Designing a minibinder against ribonuclease VapC

The target is the bacterial ribonuclease VapC: MKQIFVDTSAFAALADSRDDNHARAVAFNKTISGVALVTSNYVLDELHTLLLMNVGYGKTVQFKHKLDLLIAKQILSVIWISEEIAEQTWKVFEQFNTDKEWSFTDCTSYVVMKNHNITEAFTFDHHFSQMGFIRRPD

The starting binder is: DRTAWFRAVYDFLESVIRTKGDRATDDELELRDRLRRRLEAGAPSPDDERLERKAIEWLRTATV

The two are predicted to dock like this:
Amino acid sequence: MKQIFVDTSAFAALADSRDDNHARAVAFNKTISGVALVTSNYVLDELHTLLLMNVGYGKTVQFKHKLDLLIAKQILSVIWISEEIAEQTWKVFEQFNTDKEWSFTDCTSYVVMKNHNITEAFTFDHHFSQMGFIRRPD
Amino acid sequence: DRTAWFRAVYDFLESVIRTKGDRATDDELELRDRLRRRLEAGAPSPDDERLERKAIEWLRTATV
């Protein structure tokens, strides 16, 4: 089964109708049947804080409940950032941020995607292209 | 057994319908009614797989 990594920007675009990418995110999401969605607990950590600020408590909690229901059916899988992954992530951060500005979370996404042989990301963040991944929607 | 998951979906869908008010779609109202009937029956049904598939489809694509 094909895997797509879901980034914070994609989740945020889906959750917030005022997001400039909302319509594109909704349309793309309807096209990806038969695909395993993958993310990480660091992406979700970043997402919950961002949504609280952008859409408020009620919608943040509703979106979290939606994600939990999808996780329970394994439509969305969450990779937990272990100590080993975090150590690999620091090496990536140190190597590439000499001339890039990838967040630590971006670096964890890089490591997760490499370790799971995932080449496509559902994201609106151009950093994923800099990493050598295919951004969807394109 | 799908009953616990159906209950969680039902509770979430009810919250979405309350938030939307008159903007709730006929599909959302029908799904809510199907889930309610299944939960009231209290036992596995031959329709459970189809109901689960419809619930997943809604969960993946619906906006609040």
């Amino acid at each position: 089964m094909k895997q797509i990594f879901v980034d914070t920007s994609a989740f945020a675009a889906l959750a917030d109708s005022r997001d400039d990418n909302h319509a594109r995110a909704v349309a793309f999401n309807k096209t990806i049947s038969g695909v395993a969605l993958v993310t990480s607990n660091y992406v979700l950590d970043e997402l919950h804080t961002l949504l609280l600020m952008n859409v408020g408590y009620g919608k943040t909690v509703q979106f979290k409940h939606k994600l939990d229901l999808l996780i329970a059916k394994q439509i969305l899988s969450v990779i937990w950032i272990s100590e080993e992954i975090a150590e690999q992530t620091w090496k990536v951060f140190e190597q590439f941020n000499t001339d890039k500005e990838w967040s630590f979370t971006d670096c964890t996404s890089y490591v997760v995607m490499k370790n799971h042989n995932i080449t496509e990301a559902f994201t609106f963040d151009h950093h994923f292209s800099q990493m050598g991944f295919i951004r969807r929607p394109d | 057994d799908r009953t616990a998951w159906f209950r969680a979906v039902y509770d979430f869908l009810e919250s979405v319908i309350r938030t939307k008010g008159d903007r709730a779609t006929d599909d959302e109202l029908e799904l809510r009614d199907r889930l309610r009937r299944r939960l009231e029956a209290g036992a596995p049904s031959p329709d459970d797989e189809r109901l689960e598939r419809k619930a997943i489809e809604w969960l993946r694509t619906a906006t609040v």

No experiment stands behind the structures or binding outcomes described here; all are computed predictions.

Bearing the F12D, S15T and E52D mutations of round 1, the binder is predicted to bind far less strongly than the starting design, which remains the template, the best design so far. Binder Phe12 lies against target Gln62, His65, Lys66 and Leu69, whereas Asp12 reaches only His65. Binder Thr15 meets target Gln62, and binder Asp52 keeps the salt bridge to target Lys73 but loses the packing. Trading a broad nonpolar ring for a small charged group is probably the main cost.

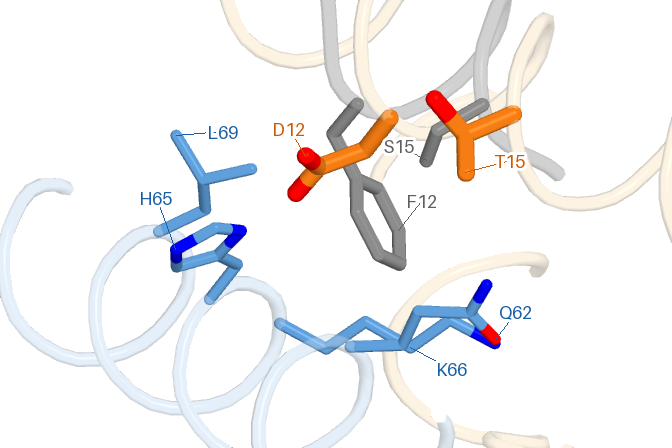
F12D and S15T near target Gln62, His65, Lys66 and Leu69, with old side chains gray, new ones orange and target residues blue. Throughout, dashed lines are the polar contacts of just the one model drawn; a bond that most other predictions lack is treated as absent in the text.

In round 2, the S15Y, I56W and R60M mutations compromise predicted affinity. Binder Arg60 hydrogen-bonds to target Asn29, including its backbone, while Met60 offers only packing. The bulky binder Trp56 leaves target Lys73 for Asn29, Ile32 and Leu37, and binder Tyr15 finds no lasting partner. The binder shifts and loses its backbone hydrogen bonds to target Lys66, so the new contacts apparently fail to repay the old.

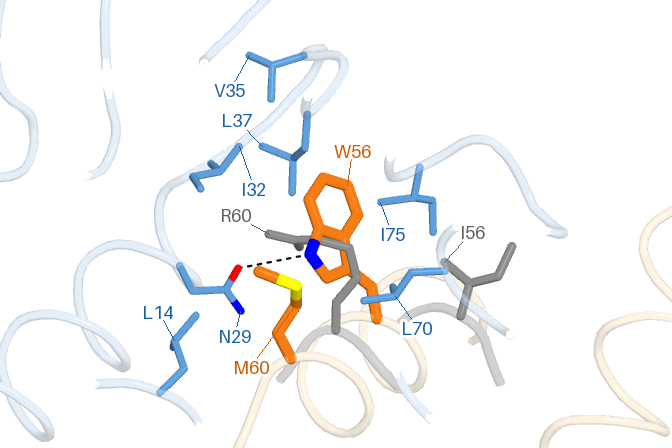
R60M and I56W among target Asn29, Ile32, Leu37, Leu70 and Ile75.

Round 3 tests F12L, T19D and T63E, and the verdict is a predicted gain. Binder Leu12 retains the ring's contacts with target Gln62, His65 and Lys66. The two threonines had only grazed the target; now binder Asp19 hydrogen-bonds to target Gln62, and binder Glu63 to target His22. Carboxylates are good acceptors, and these may secure the edges of the interface, although no mutation can be credited alone. All three enter the template.

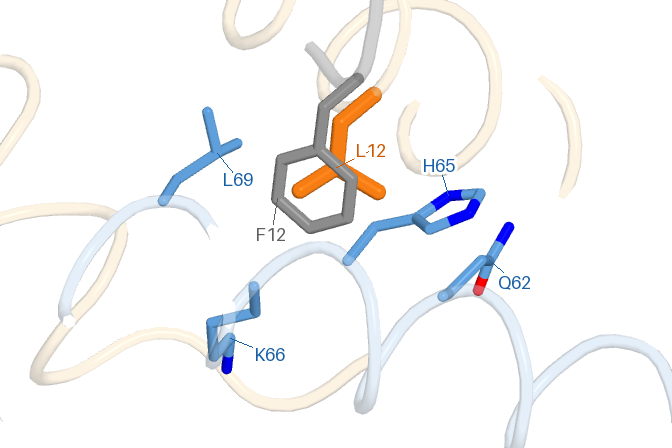
F12L beside target Gln62, His65, Lys66 and Leu69.

Against the target, the E40D and V64F form of round 4 is predicted to perform better than the template. Binder Val64 touched target Lys59, Gln62 and Phe63; the larger Phe64 rests on target Gln62 and Lys66, whose methylene groups can support a ring. Binder Glu63 also gains target Val26, though binder Ala62 loses a backbone hydrogen bond. Since binder position 40 has no stable target contact, the ring is the likelier cause. Both mutations are carried forward.

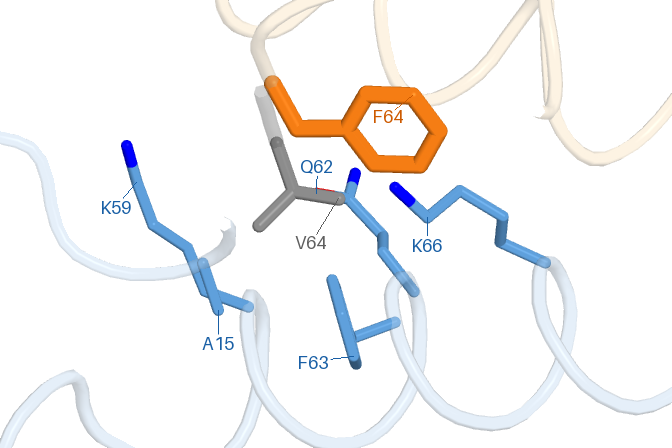
V64F beside target Lys59, Gln62, Phe63 and Lys66.

For D19P and L59M in round 5, predicted binding is sharply down. Binder Pro19 gives up the hydrogen bond to target Gln62, and proline, lacking an amide hydrogen, may also disturb the first helix. Binder Met59 covers target Lys66, Leu69 and Leu70 as leucine did, though its flexible chain may cost more to hold still. The template stands.

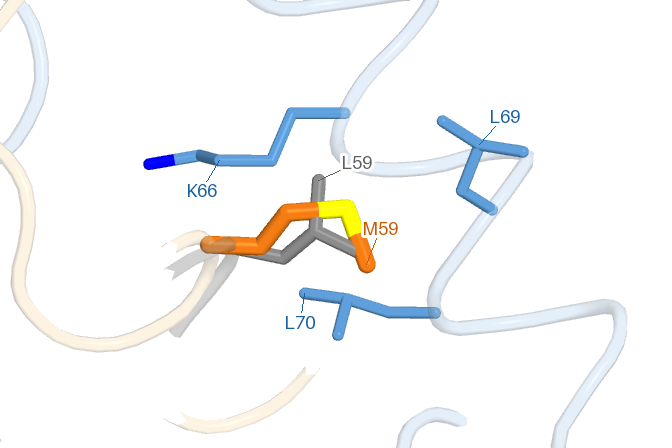
L59M against target Lys66, Leu69 and Leu70.

Round 6 compares L12H, I56V and L59I with the template, and the computed outcome is strongly negative for binding. Binder His12 exchanges target His65 for Leu69, the shorter binder Val56 loses target Lys73, and binder Ile59 meets target Lys66 through a backbone hydrogen bond instead of packing. These modest changes in shape and polarity may together loosen the nonpolar center of the interface.

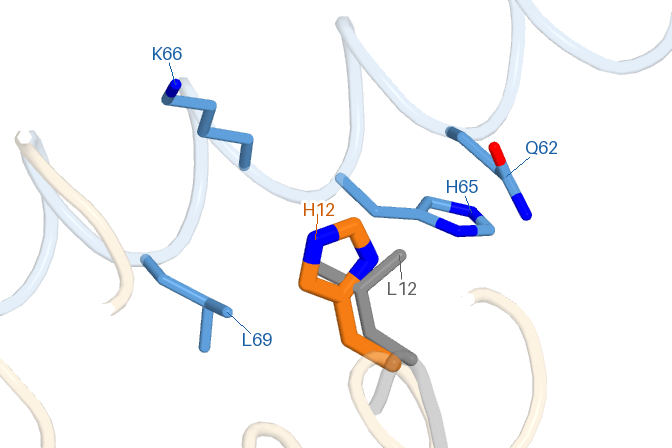
L12H beside target Gln62, His65, Lys66 and Leu69.

Carrying I56K and E63D in round 7, the binder is expected to bind less strongly. Binder Lys56 still touches target Lys73 and Ile75, but brings a positive charge close to another. Binder Asp63 keeps the hydrogen bond to target His22 yet, being a methylene shorter, no longer lies against that residue or target Val26. Either repulsion or lost reach could account for the result.

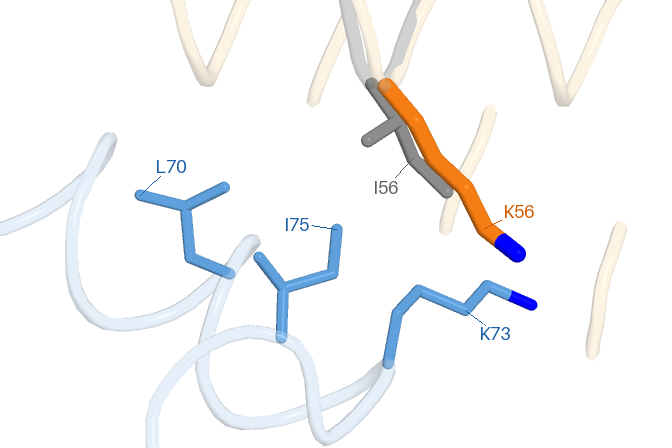
I56K near target Leu70, Lys73 and Ile75.

The L12M and L59F mutations of round 8 severely compromise predicted affinity. Binder Met12 loses target Gln62, while binder Phe59 keeps the partners leucine had. Elsewhere, binder Val9, Asp19 and Arg60 lose their respective contacts with target Leu69, Gln62 and Ile75. Such scattered losses suggest that the new side chains fit only by displacing their neighbors.

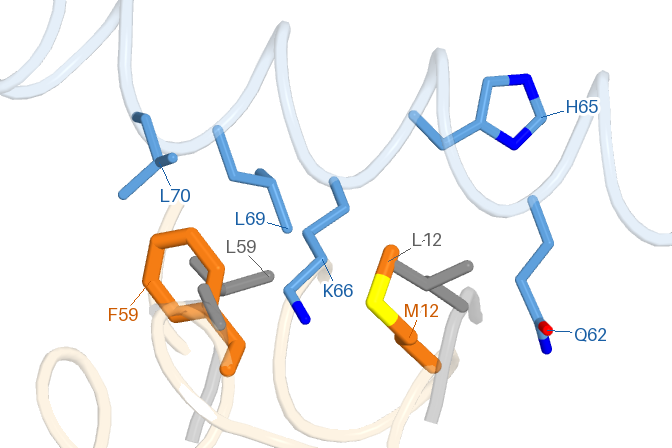
L12M and L59F with target Gln62, His65, Lys66, Leu69 and Leu70.

Round 9 tests A8Y, V9L and V16N, and the verdict is a large predicted loss. Binder Tyr8 reaches target His65, Asp68 and Leu69, hydrogen-bonding to the aspartate, while the contacts at binder positions 9 and 16 change little. On the binder's third helix, however, Ile56 loses target Lys73, and Arg60 loses target Ile75 and a hydrogen bond to target Asn29. Added bulk on one helix may pry the other away.

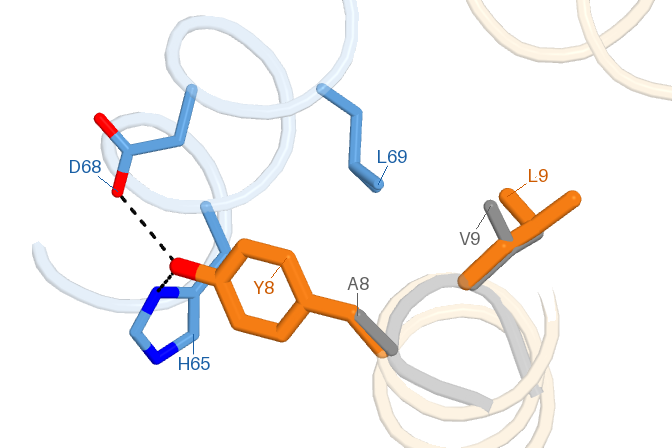
A8Y and V9L near target His65, Asp68 and Leu69.

In round 10, the A8G, S15N and L59K form is predicted to perform far worse than the template. It cannot be placed reliably on the target, so its contacts are unknown. In the template, binder Leu59 sits against target Leu69 and Leu70 and beside target Lys66, a setting likely to penalize a positive charge.

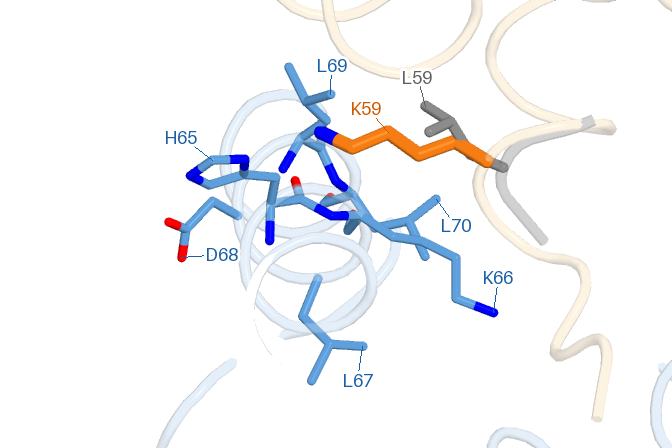
L59K, with the variant laid onto the template's pose, near target Lys66, Leu69 and Leu70.

For S15N and L59M in round 11, the prediction is that binding falls steeply. The template's Ser15 hydrogen-bonds to target Gln62, which Asn15 only brushes. Binder Met59 again keeps leucine's neighbors and adds a backbone hydrogen bond to target Lys66. Both Met59 variants fare badly, but both also lose a side-chain bond to target Gln62, so the causes cannot be separated.

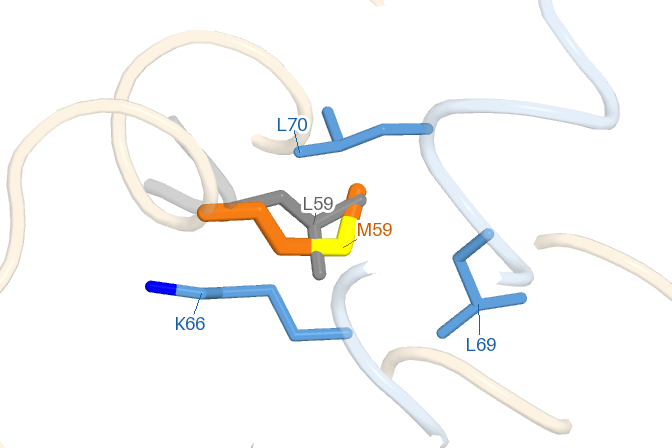
L59M beside target Lys66, Leu69 and Leu70.

Round 12 sets E52V and R60A against the template, with a strongly negative computed outcome. No dependable bound arrangement emerges. Valine cannot form the salt bridge from binder Glu52 to target Lys73, and alanine cannot reproduce the side-chain hydrogen bonding of binder Arg60 at target Asn29. These polar links plausibly hold the third helix in place.

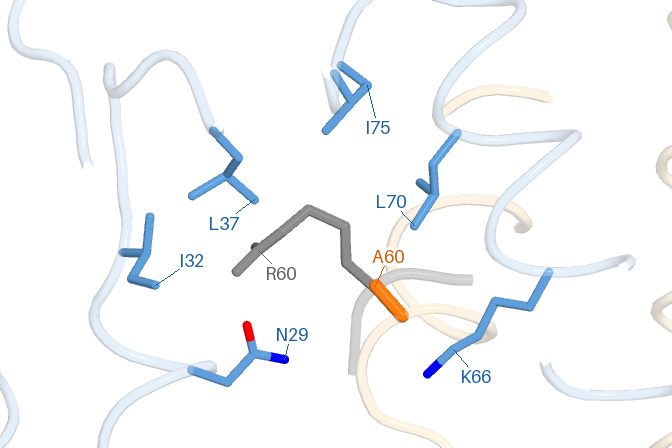
R60A, with the variant superimposed on the template's pose, near target Asn29, Leu70 and Ile75.

Bearing T3D, D27E and K54A in round 13, the binder is predicted to bind with about the same strength. None of these binder positions engages the target steadily before or after mutation, which probably explains their tolerance. The template is kept as it was.

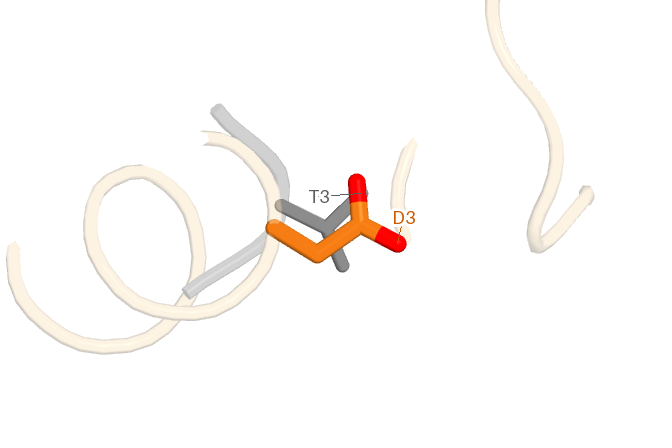
T3D, with no target residue close enough to be drawn.

The A8G, R37A and F64L mutations of round 14 leave predicted affinity roughly unchanged and are not adopted. Binder position 8 still only skims target Leu69, and binder position 37 stays out of contact. Binder Leu64 keeps target Gln62 and Lys66 and adds target Phe63, suggesting that a sizable nonpolar side chain serves here without being aromatic.

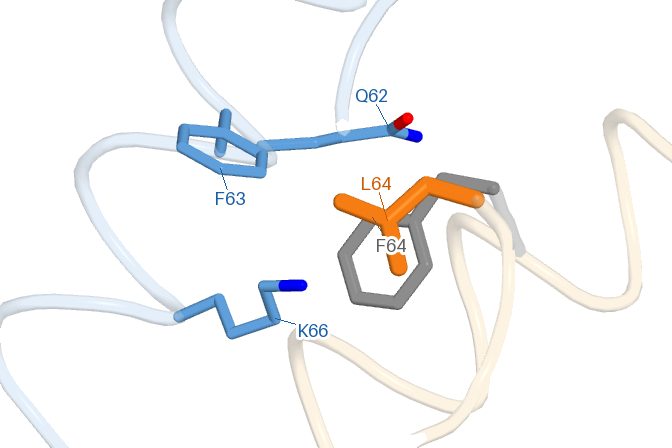
F64L beside target Gln62, Phe63 and Lys66.

For L12E, D19M and R60M in round 15, predicted binding is far down. Binder Glu12 loses target Gln62 and Lys66, and both methionines replace hydrogen bonds with packing. Although binder Met60 reaches target Leu14 and Leu37, binder Trp5 and Val9 no longer rest on target Leu69. As in round 2, new nonpolar contacts seem a poor exchange for the arginine's bonds.

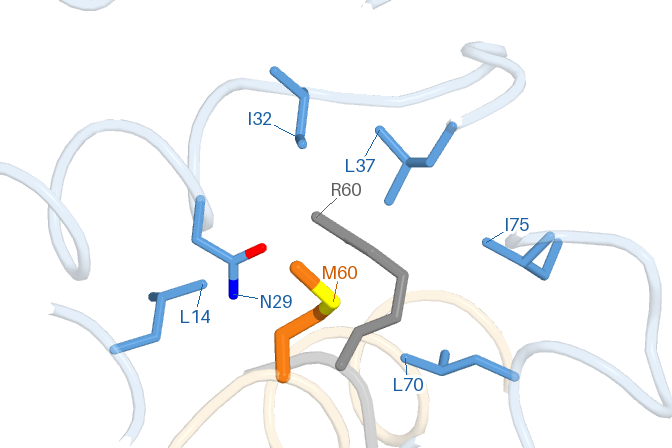
R60M among target Leu14, Asn29, Leu37 and Leu70.

Round 16 compares W5D, D19S and L59E with the template, and the computed outcome is heavily unfavorable. Binder Trp5 covers target Leu69 and Lys73 and hydrogen-bonds to the leucine's backbone; Asp5 offers only a salt bridge to the lysine. Binder Glu59 pairs with that same lysine, while binder Glu52 loses it. Binder Ser19 preserves the bond to target Gln62. The new ion pairs probably cannot offset losing the indole and putting a charge against leucines.

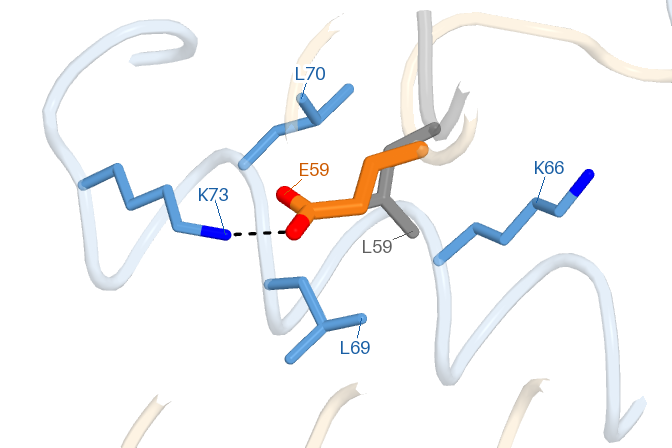
L59E near target Lys66, Leu69, Leu70 and Lys73.

With R2K, L12K and E63I in round 17, the binder is expected to bind far less strongly. The model finds no trustworthy placement, so any explanation rests on the template. Binder Lys2 retains a positive charge near target Lys73, binder Lys12 would add one near target Lys66, and the side chain of binder Ile63 cannot hydrogen-bond to target His22.

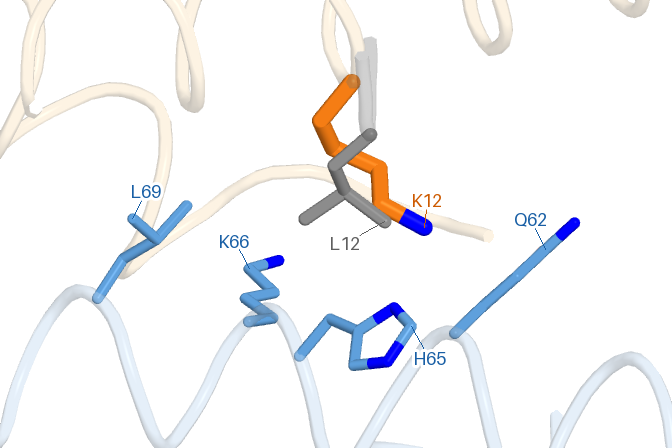
L12K with target Gln62, His65, Lys66 and Leu69.

In round 18, the A8S, R60L and F64L mutations reduce predicted affinity. Binder Leu60 keeps its backbone bond to target Asn29 and its contact with target Leu70, but loses the other hydrogen bonds and target Ile75. Binder Ser8 remains marginal, and binder Leu64 trades target Lys66 for Phe63. Because round 14 tolerated F64L and a change at position 8, the missing arginine is the likeliest cause.

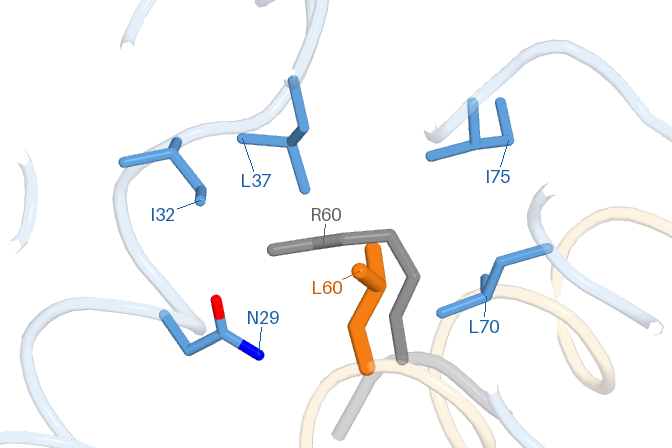
R60L near target Asn29, Leu70 and Ile75.

Round 19 tests A8L, L12I and L59I, and the verdict is a large predicted loss. Binder Leu8 and Ile12 both settle on target Leu69, but Ile12 leaves target Gln62 and Lys66. Binder Ile59 keeps leucine's partners, while binder Ile56 loses target Lys73. Isoleucine branches closer to the backbone than leucine, so shape may matter here as much as hydrophobicity.

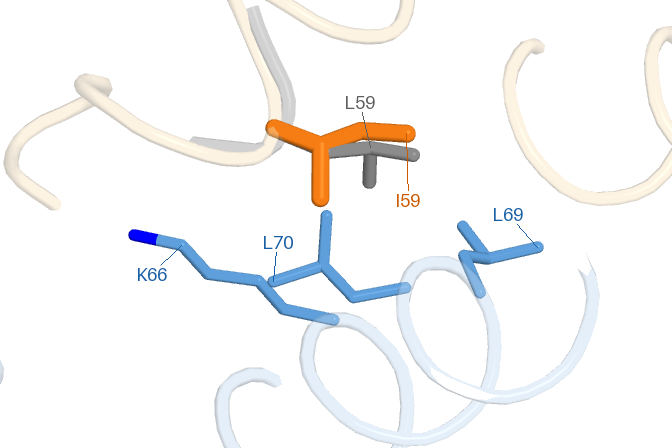
L59I against target Lys66, Leu69 and Leu70.

The best design is the template from round 4, which carries F12L, T19D, E40D, T63E and V64F and is predicted to bind far better than the start, with a confidently modelled interface. Its sequence is: DRTAWFRAVYDLLESVIRDKGDRATDDELELRDRLRRRLDAGAPSPDDERLERKAIEWLRTAEF

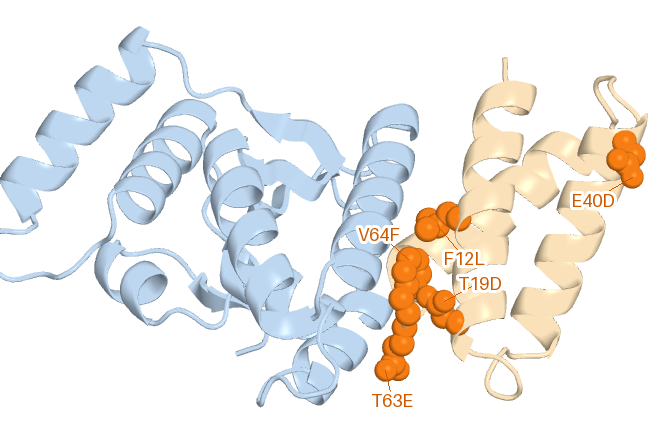
The whole final complex, with the target pale blue, the binder pale orange and side chains that differ from the start as orange spheres.

The predictions favor a binder that covers target Leu69, Leu70 and Ile75 and the stems of target Lys66 and Lys73 with closely fitting nonpolar side chains: Trp5, Val9, Leu12, Ile56 and Leu59. Every variant that replaces the binder's leucine at 12 or 59 does far worse, although neither is ever changed alone. At binder position 64, phenylalanine or leucine appears to serve.

Around this center, the predictions favor polar partners of suitable reach: binder Arg60 for target Asn29, binder Glu52 for target Lys73, binder Ser15 and Asp19 for target Gln62, and binder Glu63 for target His22. They argue against charges at binder positions 5, 12, 56 and 59, extra bulk at 8, 56 and 59, proline at 19, and giving up the hydrogen bonds of Arg60 for nonpolar contact alone.